# Reading an antibody interface on a helix-turn-helix protein

The antibody Fv studied here covered an acidic helical stretch, an exposed loop, and a hydrophobic helical face ending in basic residues. This surface belonged to a helix-turn-helix protein from Carnobacteriaceae.

Target sequence: MFSEKLKDLRKRTKKNQEEVANDLGLTRSNYSHFENGRNQPDNETLVKLANYYNVTTDYLLGHDVPDWATQEDIIDLEEMLNSNVNMAYGGENLTEEEKQRVKDVLTGIFWEKIKDRKK

Starting Fv: VH: EVQLVQSGAEVKKPGESLKISCKGSGYDRELTYIGWVRQMPGKGLEWMGIILPSLSLFTYSPSFQGQVTISADKSITTAYLQWSSLKASDTAMYYCARRIAYGGIRFDYWGQGTLVTVSS VL: DIVMTQTPLSSPVTLGQPASISCRSSQSVVYSKGKKHLSWLQQRPGQPPRLLIYKGSDRFSGVPDRFSGSGAGTDFTLKISRVEAEDVGVYYCMQDLLNLVTFGGGTKVEIK

Modelled complex:
Amino acid sequence: MFSEKLKDLRKRTKKNQEEVANDLGLTRSNYSHFENGRNQPDNETLVKLANYYNVTTDYLLGHDVPDWATQEDIIDLEEMLNSNVNMAYGGENLTEEEKQRVKDVLTGIFWEKIKDRKK
Amino acid sequence: EVQLVQSGAEVKKPGESLKISCKGSGYDRELTYIGWVRQMPGKGLEWMGIILPSLSLFTYSPSFQGQVTISADKSITTAYLQWSSLKASDTAMYYCARRIAYGGIRFDYWGQGTLVTVSS
Amino acid sequence: DIVMTQTPLSSPVTLGQPASISCRSSQSVVYSKGKKHLSWLQQRPGQPPRLLIYKGSDRFSGVPDRFSGSGAGTDFTLKISRVEAEDVGVYYCMQDLLNLVTFGGGTKVEIK
């Protein structure tokens, strides 16, 4: 799961493993082992990966992603979340903290509804 | 079955307030938006704005920001479109339409329309 | 705002002949490499709009197969392979990328 997420994220950048490793200050071998599931990064490296790919550490670790979720479900969720962060509440644009809370609430509702549809 | 039922036609004078409704049934309300569309007589469709009733999240088309209020009653899947002071130029047909927040299908069900006539 | 430009404004068509409607957006309406946020609506005289095509090319339930959508990026086309009397009305393209909805100006289809 973690290793597959890294591979997918790298493919979206269209960079090879060496290019990403160089950008992160890692050896190619170390980065390759993360993608192949042979090693797991320490917390510092995990934060670097999350920042590099512009995702949360929870996303990389699979937190809040059900084991029954498909890749298409994850892409659908990402699109939905990005569509809602520019909406307003109470006549005001959302702060960055409020955007995160909206993302968290919508994520919970999304997985609940998609689970119900699969039954 | 999915249904969007709008409130009835209105005949008003300039300066009066108005609130029209769109009541939805037959669908999951938590991840479903309701959008509002204006059609002036003989003209095309104009986007007014959209609301996610479950979280009271909304956005307006720039052309309608400050001109109308979009709101919802979270307990009965009813969305509202409201004017504090109507103008003659508000004479139009108003439609609501639903949009599921995920998947690919957009605006698959529309209300029957509410004709609003504003004249002296 | 993403501007949607439809052509032609009017399409008089002989019954049973094809019609073709073009829609051009000022920016791509494709989310990443995924969904095309482009739909086609039909509005018959005196009726609310109804969905015909979503995701650029997918027919909505109950829509006859004589309606087809195609296109990518900024250029989209709705085709009616054999126009029937019930197809008279105004057709709109619509984009809804990131909840920022805009409509094309409409194309009136009528029987000549």

All structures and effects on binding were inferred from computation, not measured. Numbering runs sequentially along each chain, and residues marked heavy or light belong to the binder. Each variant was compared with the reference, the best design up to that point.

## 1. Heavy G103->L

Heavy G103, in CDR-H3, hydrogen-bonded through its backbone to target D76. Predicted affinity following the replacement turned out about the same, and glycine stayed. Leucine lay against target R117, perhaps offsetting the loss of both that bond and a salt bridge from light K35 to target E79.

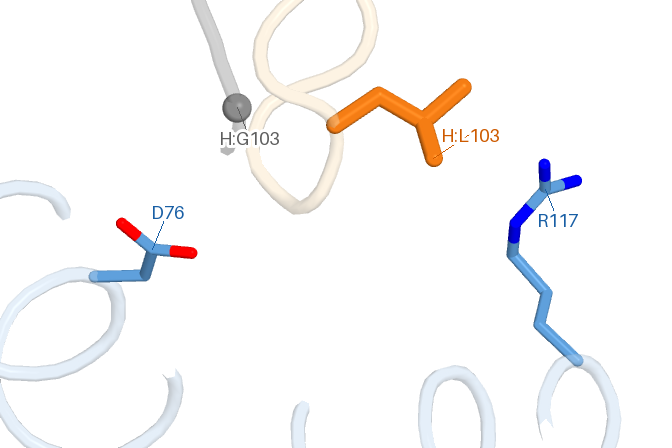
Heavy G103->L near target D76 and R117, with the old residue gray, the new one orange and the target's residues blue. Throughout, dashed lines are the polar contacts of just the one model drawn; the text counts only contacts that most of the models share.

## 2. Heavy Y102->L

Neighboring heavy Y102 rested on target F110, I114 and R117. Leucine was predicted to leave the Fv binding about as tightly, and was not kept. It reached the same residues plus target K113, suggesting that an aromatic ring was dispensable here.

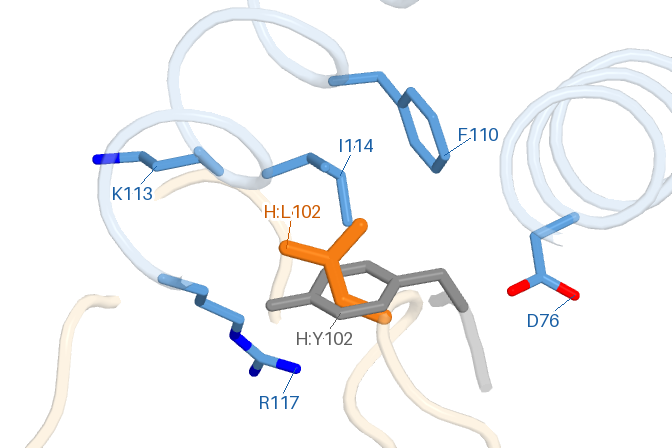
Heavy Y102->L beside target F110, K113, I114 and R117.

## 3. Heavy F58->T

In CDR-H2, heavy F58 lay along the target loop from A88 to G91, pairing backbones with A88. Threonine made for a better predicted binder and entered the reference. It kept the pairing and added a hydrogen bond to the backbone of target A88, so a small polar group may have suited this loop edge.

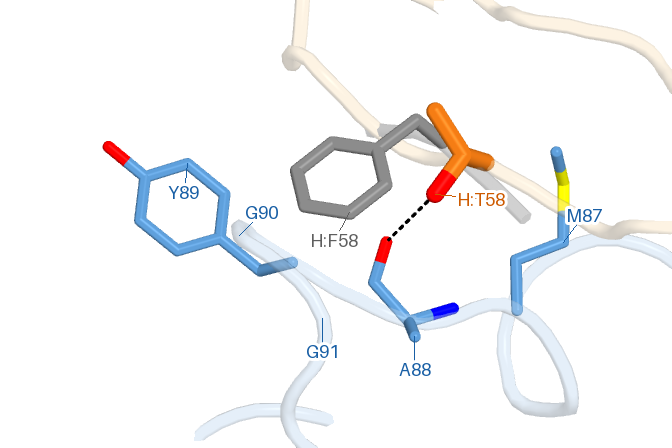
Heavy F58->T along the target loop from M87 to G91.

## 4. Heavy D28->A/L31->V

In CDR-H1, heavy D28 formed a salt bridge with target K113, while heavy L31 touched target M80, I109 and F110. Engineered into the reference, the pair loosened modelled binding and was dropped. Alanine made no lasting contact, and valine exchanged target F110 for K113. Either the missing charge or the smaller hydrophobic side chain could have been responsible.

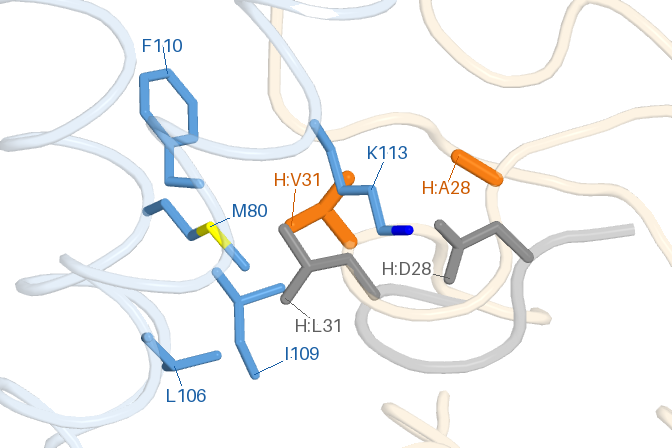
Heavy D28->A/L31->V with target M80, I109, F110 and K113.

## 5. Heavy L55->E

Heavy L55, in CDR-H2, sat against target L106. Computed affinity with glutamate came out lower, so leucine remained. Glutamate only grazed target Y89, V105, L106 and I109, a hydrophobic patch that probably offered a carboxylate nothing in return for shedding water.

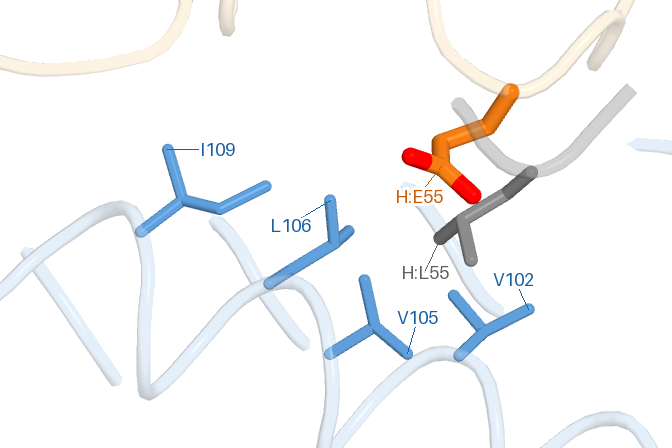
Heavy L55->E facing target V102, V105, L106 and I109.

## 6. Heavy E30->Y/G103->K

Heavy E30 touched target I109 and paired with K113, though it lay near the like-charged E112. Heavy G103 supplied its backbone bond to target D76. The variant was expected to bind less tightly and was set aside. Neither new residue held a steady contact, so losses at either site might explain the result.

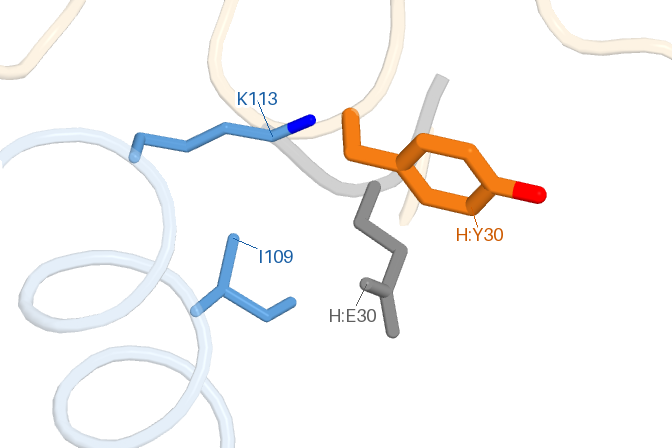
Heavy E30->Y near target I109 and K113.

## 7. Heavy T58->I/light H37->R

Heavy T58 hydrogen-bonded to the backbone of target A88, and light H37, in CDR-L1, to target E79. Together the replacements made for a worse predicted binder, and neither was retained. Isoleucine kept only the backbone pairing, while arginine formed a salt bridge with target E79. Losing the hydroxyl may have mattered, or arginine may have fitted poorly despite its charge.

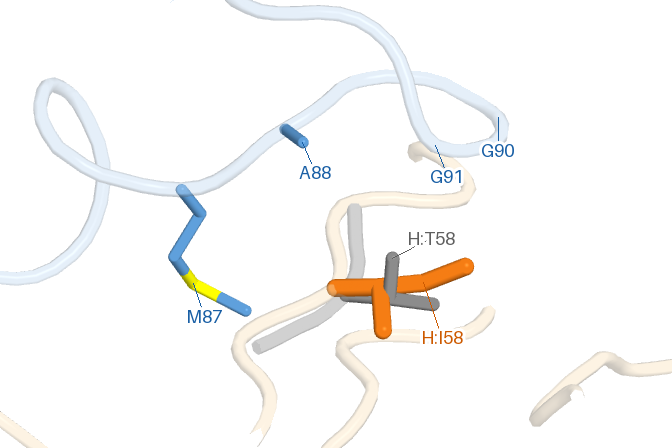
Heavy T58->I beside target M87, A88, G90 and G91.

## 8. Light Y31->R

Light Y31 lay across target I75, E78 and E79 and hydrogen-bonded to N82. Placed in the reference, arginine weakened predicted binding, so tyrosine stayed. Despite the nearby acids, arginine found no stable partner. The ring's broad contact was probably worth more here than a complementary charge.

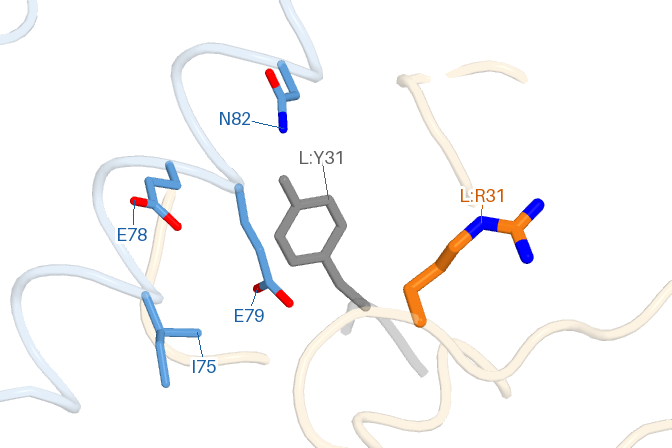
Light Y31->R with target I75, E78, E79 and N82.

## 9. Heavy Y102->E

In the reference, heavy Y102 contacted target F110, K113, I114 and R117. Modelled affinity with glutamate turned out lower, and the variant was discarded. Those contacts persisted, but heavy G103 lost its bond to target D76. Since leucine had been tolerated, the site seemed to prefer hydrophobic bulk, even with basic residues close by.

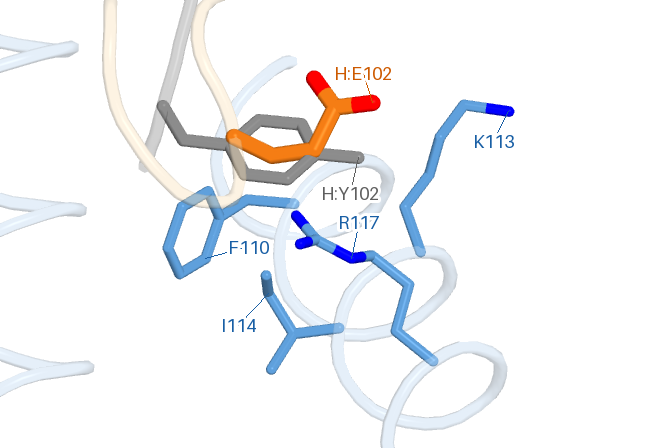
Heavy Y102->E among target F110, K113, I114 and R117.

## 10. Heavy L52->F

Heavy L52, in CDR-H2, scarcely reached target N84, M87 and L106. Phenylalanine was predicted to leave the Fv binding more tightly and was carried forward. Its ring settled against all three, while heavy L55 gained contact with target V102 and heavy L57 with target N84. The larger side chain probably filled a gap.

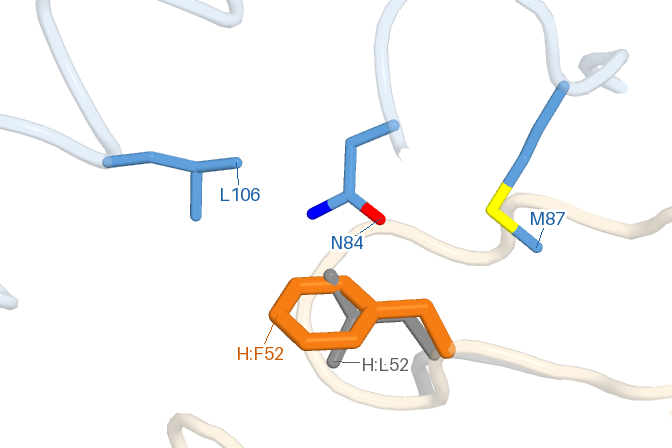
Heavy L52->F with target N84, M87 and L106.

## 11. Heavy Y33->L

Heavy Y33, in CDR-H1, leaned on target N84 and M87 and hydrogen-bonded to the former. Leucine made for a poorer binder in the model and was not adopted. It retained only target M87. New hydrogen bonds appeared elsewhere, but apparently did not make up for tyrosine's reach and hydroxyl.

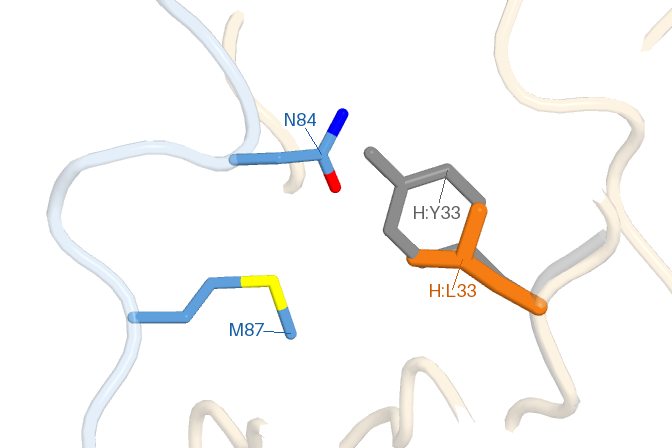
Heavy Y33->L near target N84 and M87, with the old binder laid onto the new pose.

## 12. Heavy F52->W/light S32->I

Heavy F52 nestled against target N84, M87 and L106, while light S32 brushed target I75. Built into the reference, the pair greatly loosened predicted binding and was rejected. Tryptophan traded target M87 for M80, which heavy L31 no longer touched, and isoleucine made fuller contact with target I75. The indole may have been too large, although neither replacement was tested alone.

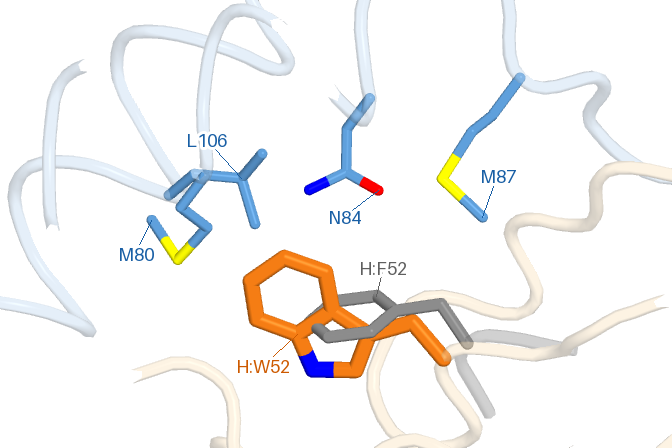
Heavy F52->W among target M80, N84, M87 and L106.

## 13. Light K35->R/L98->N

Light K35 formed a salt bridge with target D76, and light L98, in CDR-L3, skimmed target E79, N82 and S83. Predicted affinity following both replacements turned out higher, and this variant became the reference. Arginine paired with target E72, D76 and E79 and touched I75. Asparagine had no steady contact, though adjacent light N99 gained a hydrogen bond to target S83. Arginine's broad guanidinium group plausibly suited the acidic cluster, but either change could have contributed.

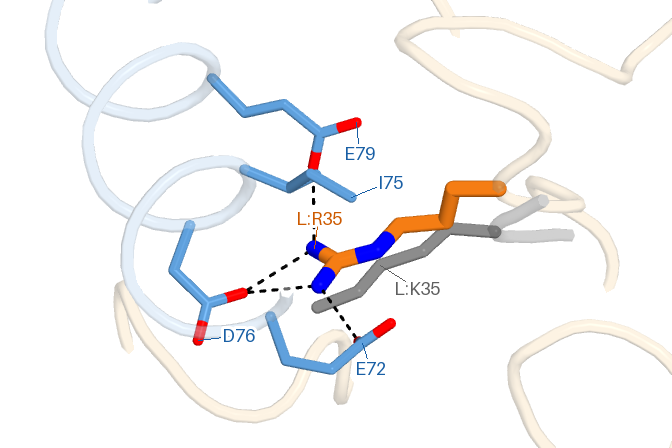
Light K35->R facing target E72, I75, D76 and E79.

## 14. Heavy T59->I/R106->N

Heavy T59 lay just within reach of target N86 and M87, and heavy R106, in CDR-H3, formed a salt bridge with target E79. The variant was expected to bind far less tightly and was not kept. Isoleucine pressed against target M87, asparagine lost the bridge, and heavy F52, L55 and S56 shed contacts. The missing charge, a disturbed CDR-H2, or both could have been the cause.

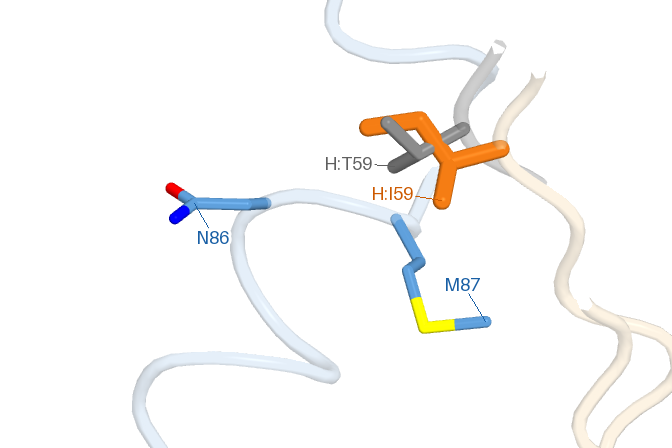
Heavy T59->I beside target N86 and M87.

## What the predictions favored

The best design carried heavy L52->F/F58->T and light K35->R/L98->N, and was predicted to bind far better than the start.

Final Fv: VH: EVQLVQSGAEVKKPGESLKISCKGSGYDRELTYIGWVRQMPGKGLEWMGIIFPSLSLTTYSPSFQGQVTISADKSITTAYLQWSSLKASDTAMYYCARRIAYGGIRFDYWGQGTLVTVSS VL: DIVMTQTPLSSPVTLGQPASISCRSSQSVVYSKGRKHLSWLQQRPGQPPRLLIYKGSDRFSGVPDRFSGSGAGTDFTLKISRVEAEDVGVYYCMQDLNNLVTFGGGTKVEIK

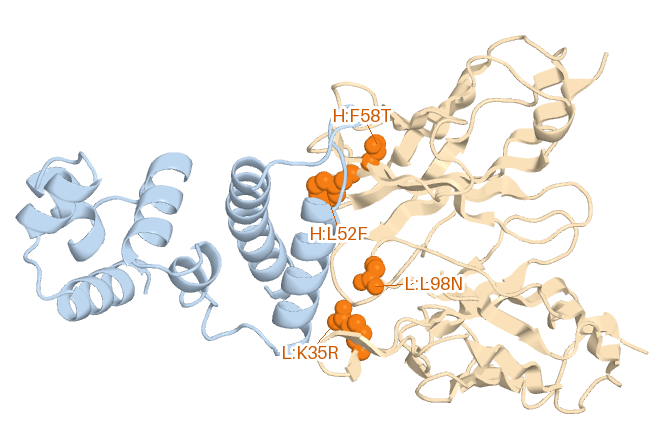
The final complex, with the target pale blue, the binder pale orange and side chains that differ from the start as orange spheres.

Along the target's acidic helix, the predictions favored designs with arginine at light 35 and heavy 106, facing E72, D76 and E79, and tyrosine at light 31. Near target K113, they favored keeping the acids at heavy 28 and 30. The evidence for these charged positions came from paired replacements, so it was less direct.

Between those charged regions, the preferred designs placed phenylalanine at heavy 52, tyrosine at heavy 33 and leucines at heavy 31 and 55, covering target M80, N84, M87, L106 and I109. Heavy 102 accepted tyrosine or leucine. At heavy 58, which paired backbones with target A88, threonine was preferred, although its extra hydrogen bond did not persist in the final design.

The predictions argued against glutamate at heavy 55 or 102, arginine at light 31, leucine at heavy 33 and, less certainly, tryptophan at heavy 52. An opposite charge nearby on the target was not enough reason to give up a well-seated ring.